# Side-chain changes in a minibinder for a bacterial 2Fe-2S domain protein

The target was a bacterial 2Fe-2S iron-sulfur cluster binding domain-containing protein: MLPPGSLHLERFRAPDRPGLPPSDGGFEVELRRTGTTLRVPPDRTLLDVVREAVPGVPSSCEQGVCGTCETKVLAGTPDHHDVLLTDEEREEGTTMMICVGRSRSARPTLDL

The starting design was a 63-residue minibinder: NKYYKYKKIIKMKKIIYNLKKRILKFYLKNIKKGKPTEKPIKKFKLLKKILFYFIYQFLKVLQ

Predicted complex (target, then binder):
């Protein structure tokens, strides 16, 4: 008989789904330096949710045109909606504008 | 009112400075290096337009 620990989520479900958006259009975000994980629902911006945990996060235009909200991405695949990043930067996925950007992966990690 | 104006000036100078740096980096990588295609040329023009928009807004604040 297999130990109970062998009943991992992956064995009863499809493999863990990094890179797939959640079914309701929201996602989770890990804030590495703050040490918390937040739920970003589809009707709220990533910036607004993050500000509840990290009030000093800089922003200005909140429209993806000024670069003030640029945030380092440590893991995951951003869904970019800004106008400043190059195609290469967007494909690399190591930074994003959190005022307009979302996630293609279920649980990206930000350097916040 | 002076205090808010001062803080706004500092924030806008920072935006302009960072846009200039991003535009220079983009130009050196994608425009100066040879025969740029239409897409990077259009991106460069857009970035400059954004920079000039913030410079114009900054000049309005200085009035």
């Amino acid at each position: 008989m297999l130990p109970p620990g062998s009943l991992h989520l992956e064995r009863f479900r499809a493999p863990d789904r990094p890179g797939l958006p959640p079914s309701d259009g929201g996602f989770e975000v890990e804030l590495r330096r703050t040490g918390t994980t937040l739920r970003v629902p589809p009707d709220r911006t990533l910036l607004d949710v993050v500000r509840e945990a990290v009030p000093g996060v800089p922003s200005s235009c909140e429209q993806g045109v000024c670069g003030t909200c640029e945030t380092k991405v440590l893991a995951g695949t951003p869904d970019h909606h800004d106008v400043l990043l190059t195609d290469e930067e967007r494909e690399e996925g190591t930074t994003m504008m959190i005022c307009v950007g979302r996630s293609r992966s279920a649980r990206p990690t930000l350097d916040l | 009112n002076k205090y808010y104006k001062y803080k706004k000036i500092i924030k806008m100078k920072k935006i302009i400075y960072n846009l200039k740096k991003r535009i220079l980096k983009f130009y050196l990588k994608n425009i100066k290096k040879g025969k740029p295609t239409e897409k990077p040329i259009k991106k460069f023009k857009l970035l400059k337009k954004i920079l000039f928009y913030f410079i114009y807004q900054f000049l309005k604040v200085l009035q």

The site on the target comprised two loop segments (S60, C61 and V65 to T68; V83 to T86), a mostly acidic helix (D87 to E92), and the strand residues E70, T95 and M97. All structures and outcomes described here were computed, and none was measured in a laboratory.

In helix 1 of the starting binder, K11, I15 and F26 rested on target S60, C66 and T86, respectively, while R22 lay against target L84 and formed salt bridges with target E70 and E89. In helix 2, K39 paired with target D87, K43 hydrogen-bonded to the backbone of target V83 and L85, L47 met target L84, and F54 covered target V65 and C66. Each variant was made from, and compared with, the best design up to that point, called the baseline.

## Helix 1 and the cysteine loop

With I15->K + L19->Y, predicted affinity was lower. Binder I15 had rested on target C66, and L19 had grazed target V65, C66 and L84. The variant could not be placed reliably. A charge or a bulky ring may fit this largely nonpolar patch poorly, but the two effects were not separated.

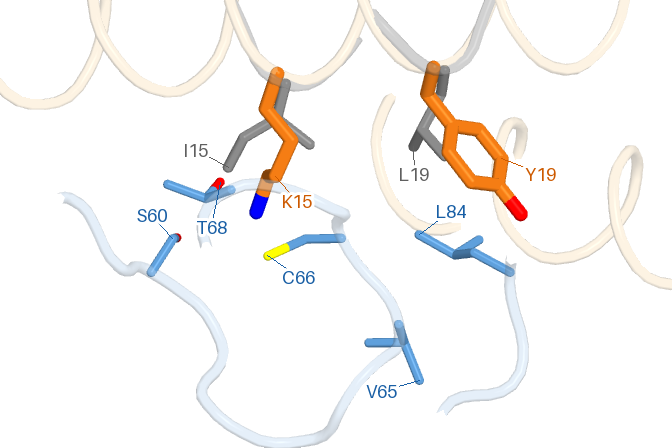
I15->K + L19->Y overlaid on the earlier pose, with old side chains in gray, new ones in orange, and target S60, V65, C66, T68 and L84 in blue. These views use one predicted model apiece and draw its polar contacts as dashes; the text counts only contacts that most of the models share.

L19->W + F54->M was disfavored by the calculation and gave no dependable binding mode. Tryptophan may have been too large for the space beside target V65, C66 and L84, while methionine removed the ring that had covered V65 and C66. The starting design remained the baseline.

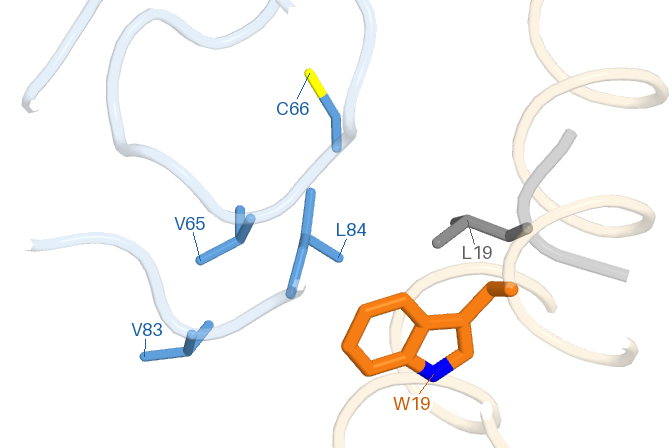
L19->W beside target V65, C66, V83 and L84.

K14->L + N18->A + P40->I raised computed binding and became the baseline. None of the original residues had touched the target consistently. Afterwards, L14 brushed target S60 and T68, A18 brushed target C66 and T68, and I40 still had no steady partner. Binder R22 lost its salt bridge to target E89. These contacts hardly explain the gain, although replacing asparagine and proline with better helix formers may have steadied both helices.

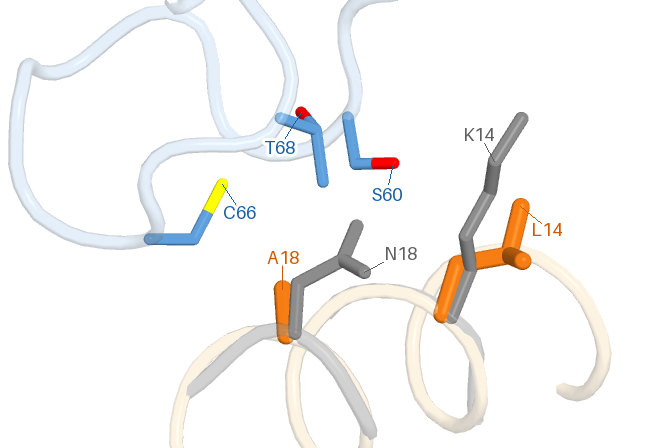
K14->L + N18->A near target S60, C66 and T68, with the old binder overlaid on the new pose.

A18->Y + L19->R sent computed binding sharply down. Binder A18 had lightly touched target C66 and T68, and L19 had sat against C66, whereas the variant had no reliable placement. Crowding by tyrosine and burial of the arginine charge were both plausible causes.

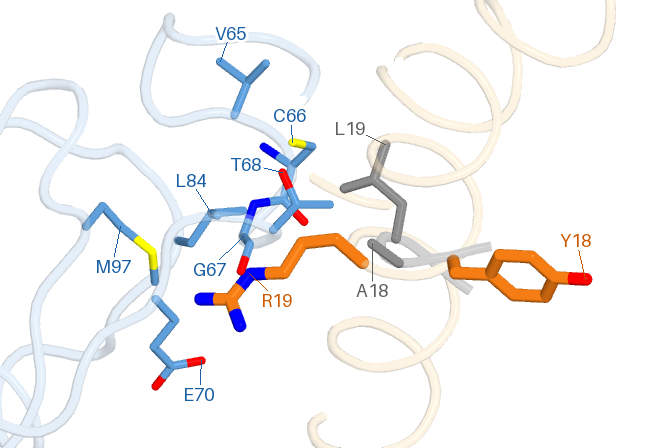
A18->Y + L19->R overlaid on the earlier pose, with target V65 to T68, E70, L84 and M97.

Under K8->Y + A18->N + F54->Y, the modelled interface deteriorated. Binder position 8 made no steady contact in either form, Y54 lay on target V65 as F54 had, and N18 gained a hydrogen bond to target T68. Binder K11 lost its contact with target S60. A new hydrogen bond need not pay for the water that polar groups shed on burial, which may have mattered here.

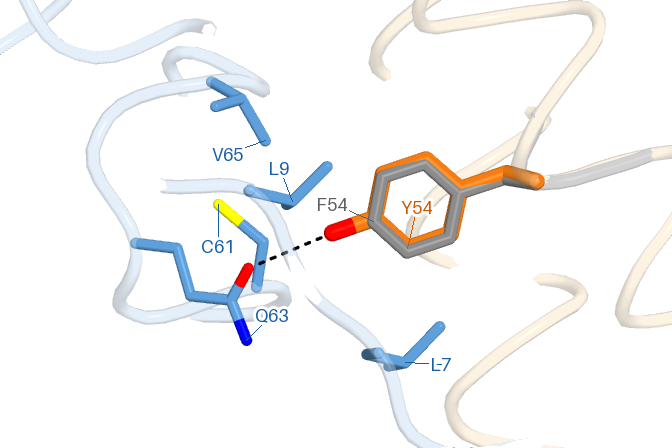
F54->Y near target L7, L9, C61, Q63 and V65, with the old binder overlaid on the new pose.

## The L84 loop and the acidic helix

F26->Y + I50->T was expected to hurt binding, and its position on the target was uncertain. Binder F26 had leaned on target T86, and I50 had grazed target V65 and V83. Both changes added hydroxyl groups to nonpolar side chains at the interface, and either could have been responsible.

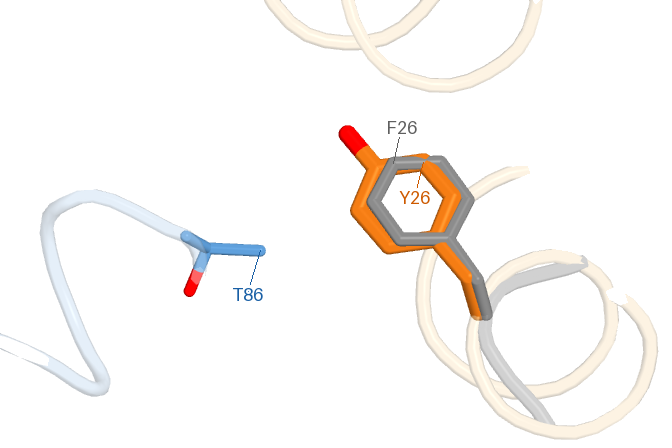
F26->Y overlaid on the earlier pose, beside target T86.

K29->R left predicted affinity essentially unchanged and was not adopted. The lysine had only skimmed target E89, and the arginine found no consistent partner, so the exchange preserved the charge at a position that was scarcely engaged.

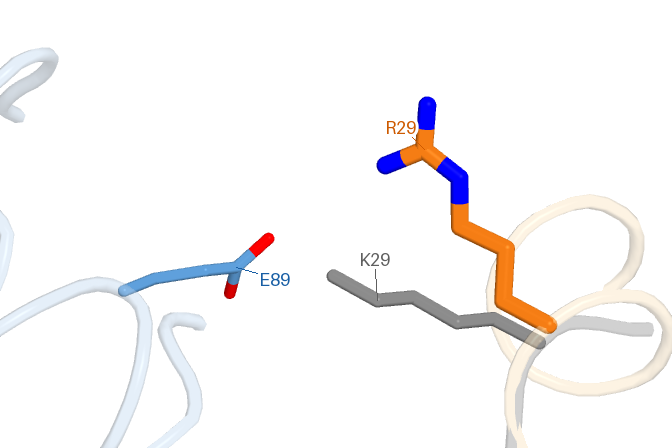
K29->R near target E89.

With F26->L, the modelled interface improved greatly, and this variant became the baseline. Leucine touched target T86 more lightly than phenylalanine had, and the new contacts appeared elsewhere. Binder A18 settled onto target T68, R22 regained its salt bridge with target E89, and K25 formed another with E89, although I15 lost a contact with target C61. The smaller side chain probably let helix 1 seat better, a reading consistent with the poor result of the tyrosine-containing variant.

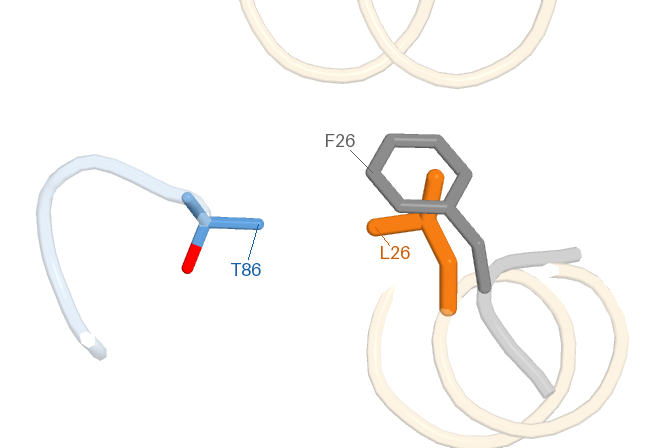
F26->L beside target T86.

R22->M was strongly disfavored by the calculation, which found no trustworthy pose. The arginine had bridged target E70 and E89 while lying against target L84. Methionine offers a long nonpolar chain but no charge, suggesting that the salt bridges anchored helix 1.

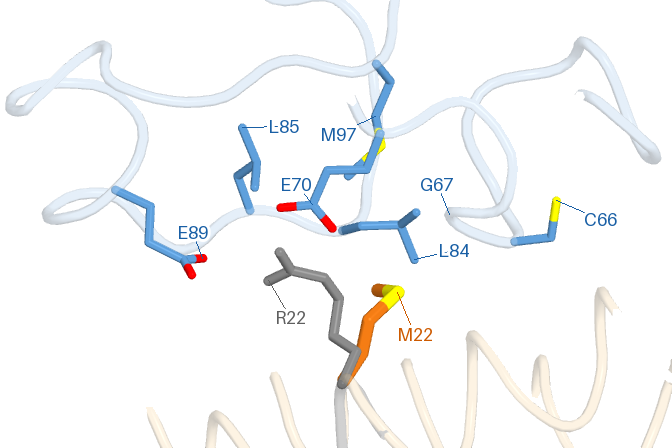
R22->M overlaid on the earlier pose, with target C66, G67, E70, L84, L85, E89 and M97.

For L47->E, predicted affinity was much lower. Binder L47 had made a hydrophobic contact with target L84, and the variant could not be positioned with confidence. Glutamate presumably spoiled that contact while bringing negative charge toward an already acidic site.

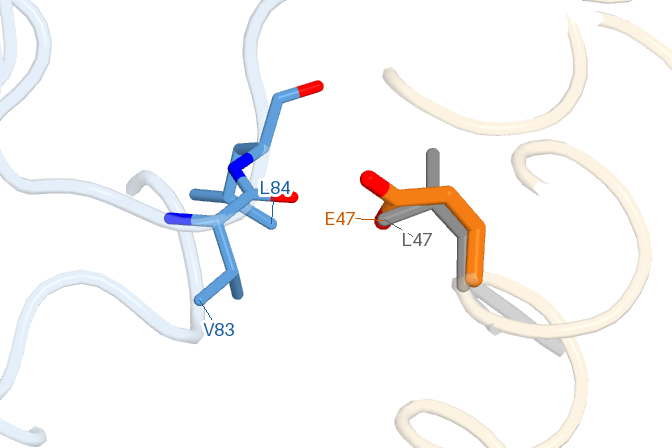
L47->E overlaid on the earlier pose, with target V83 and L84.

## Packing along the two loops

A18->N lowered computed binding. Alanine had fitted against target T68, whereas asparagine only brushed target C66, G67 and T68. New contacts from binder L14 to target T68 and binder F54 to target C66 did not compensate. This single change showed a preference for alanine, perhaps because a small, helix-favoring residue allows a close approach to the loop.

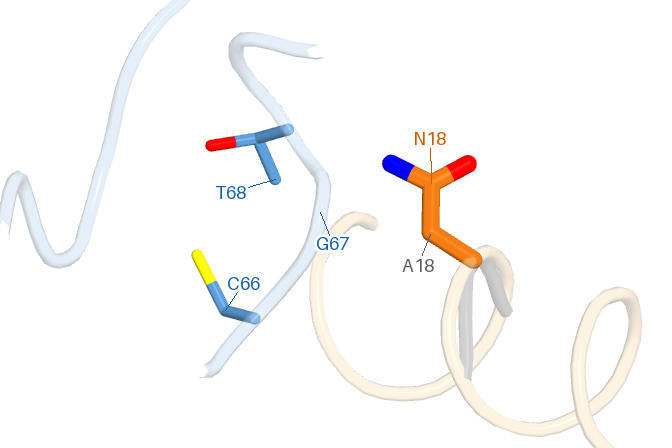
A18->N near target C66, G67 and T68, with the old binder overlaid on the new pose.

I40->K + L46->M was expected to hurt. Like the isoleucine before it, K40 lay on target T86, and it added a salt bridge to target E88. M46 met target V83 more fully than leucine had, and binder I15 regained target C61. The one loss was the packing of binder K43 on target L84, so the contacts gave no clear explanation, though exposed salt bridges often contribute little.

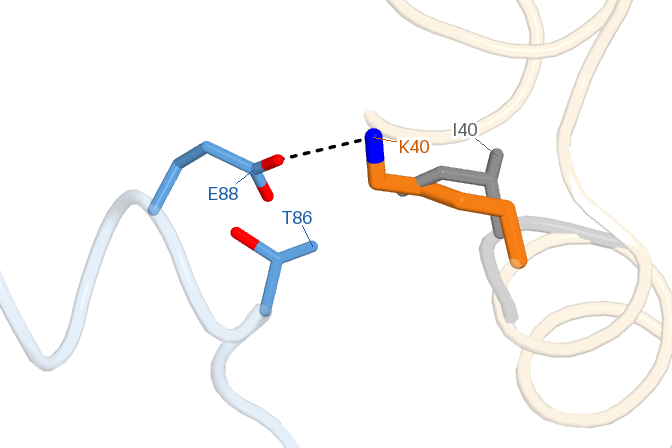
I40->K with target T86 and E88.

With A18->I + L19->Q + L46->M, the modelled interface deteriorated. I18 reached target G67 as well as T68, Q19 replaced leucine's packing on target C66 with hydrogen bonds to the V65 and C66 backbone, and M46 met target F12 instead of V83. Binder K43 shifted its packing from target L84 to T86, I40 lost target T86, and F54 gained target C66. Extra bulk and polarity against the cysteine loop may have displaced the binder, but no single change could be blamed.

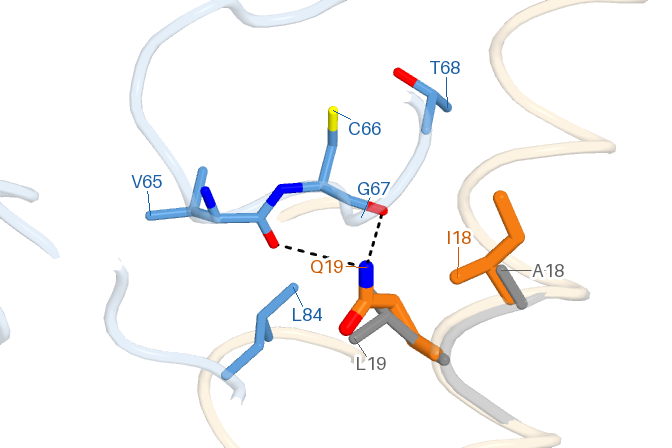
A18->I + L19->Q near target V65 to T68 and L84, with the old binder overlaid on the new pose.

L14->F + F54->Y gave lower predicted affinity. Despite its size, F14 touched target S60 and T68 as faintly as leucine had. Y54 only skimmed target C61 and V65, where F54 had sat firmly on V65, and binder A18 lost its packing on target T68. Both variants containing Y54 thus fared worse, although neither tested it alone.

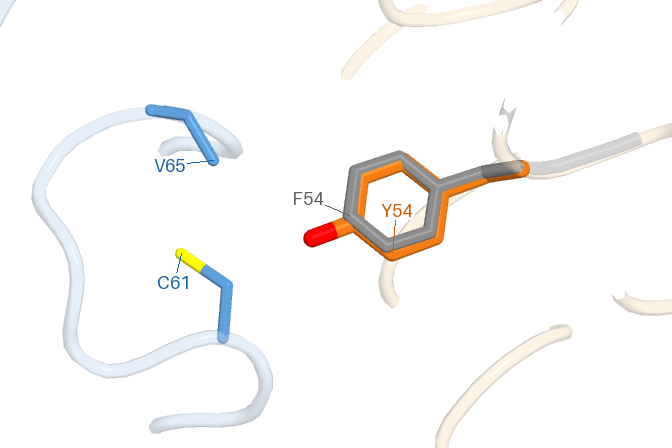
F54->Y near target C61 and V65, with the old binder overlaid on the new pose.

## The charged edge and its surroundings

K29->R + L47->I was favored by the calculation, and both changes were carried forward. Binder position 29, previously without a steady partner, now formed salt bridges with target E88 and E92, while I47 kept leucine's contact with target L84. Binder A18 also gained target G67, K25 bridged to target E70, and K43 reached target T86. Because K29->R alone had been neutral on an earlier baseline, the gain may have come from I47, or from arginine acting together with I47 or L26.

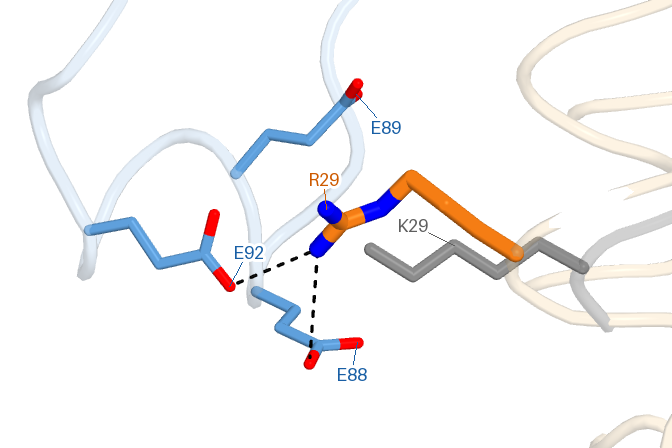
K29->R with target E88, E89 and E92.

After F52->L, computed binding stayed about level, and the baseline was retained. Neither side chain made a consistent contact with the target, as expected for a position outside the interface.

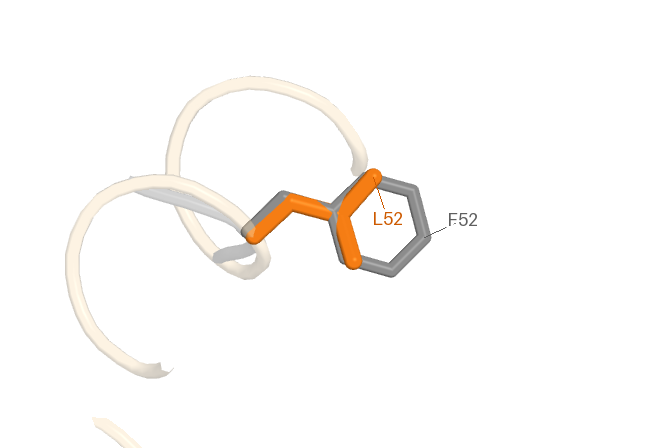
F52->L with the old binder overlaid on the new pose and no target residue close enough to draw.

L14->V + R22->M made predicted affinity far lower and left no reliable pose. Binder L14 had only grazed target S60 and T68, whereas R22 had engaged target E70, E89 and L84. Since R22->M alone had already caused a large drop, loss of the arginine was the likely main cause.

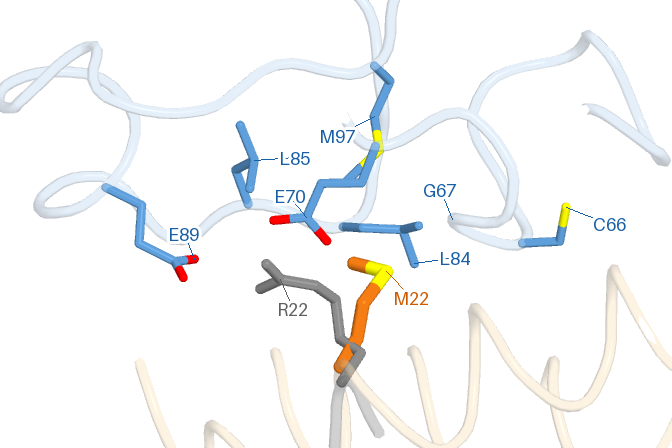
R22->M laid onto the earlier pose among target C66, G67, E70, L84, L85, E89 and M97.

## The whole interface

The best design carried K14->L + N18->A + F26->L + K29->R + P40->I + L47->I. Its predicted affinity was far higher than that of the starting design, and its interface was modelled with confidence.

Its sequence was: NKYYKYKKIIKMKLIIYALKKRILKLYLRNIKKGKPTEKIIKKFKLIKKILFYFIYQFLKVLQ

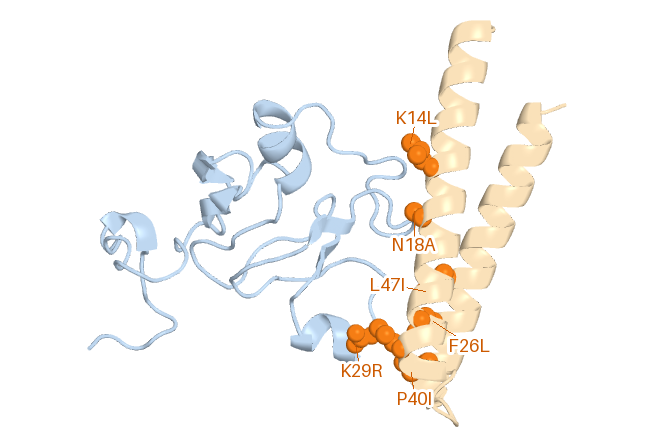
The final complex, with the target in pale blue, the binder in pale orange, and side chains that differ from the start as orange spheres.

The predictions favored a binder that presented positive charges to the target's acidic residues and modest nonpolar side chains to its loops. Binder R22, paired with target E70 and E89, was the best-supported anchor. K25 shared those partners, R29 reached target E88 and E92, K39 paired with target D87, and K43 bonded to the backbone of target V83 and L85, although K25, K39 and K43 were never varied.

Along the cysteine loop, the favored binder had I15 and L19 on target C66, a small A18 on target G67 and T68, and I50 on target V65. Along the other loop, it had L46 on target V83, isoleucine or leucine at position 47 on target L84, I40 on target T86, and leucine in place of an aromatic ring at position 26.

The calculations argued most directly against removing the charge at binder position 22, placing an acid at 47, or restoring asparagine at 18 or phenylalanine at 26. Bulky or polar replacements at 15, 18 and 19, and tyrosine at 54, were also disfavored, though only in combinations. Added hydrogen bonds or salt bridges did not ensure higher predicted affinity, and the largest computed gain came from making one side chain smaller.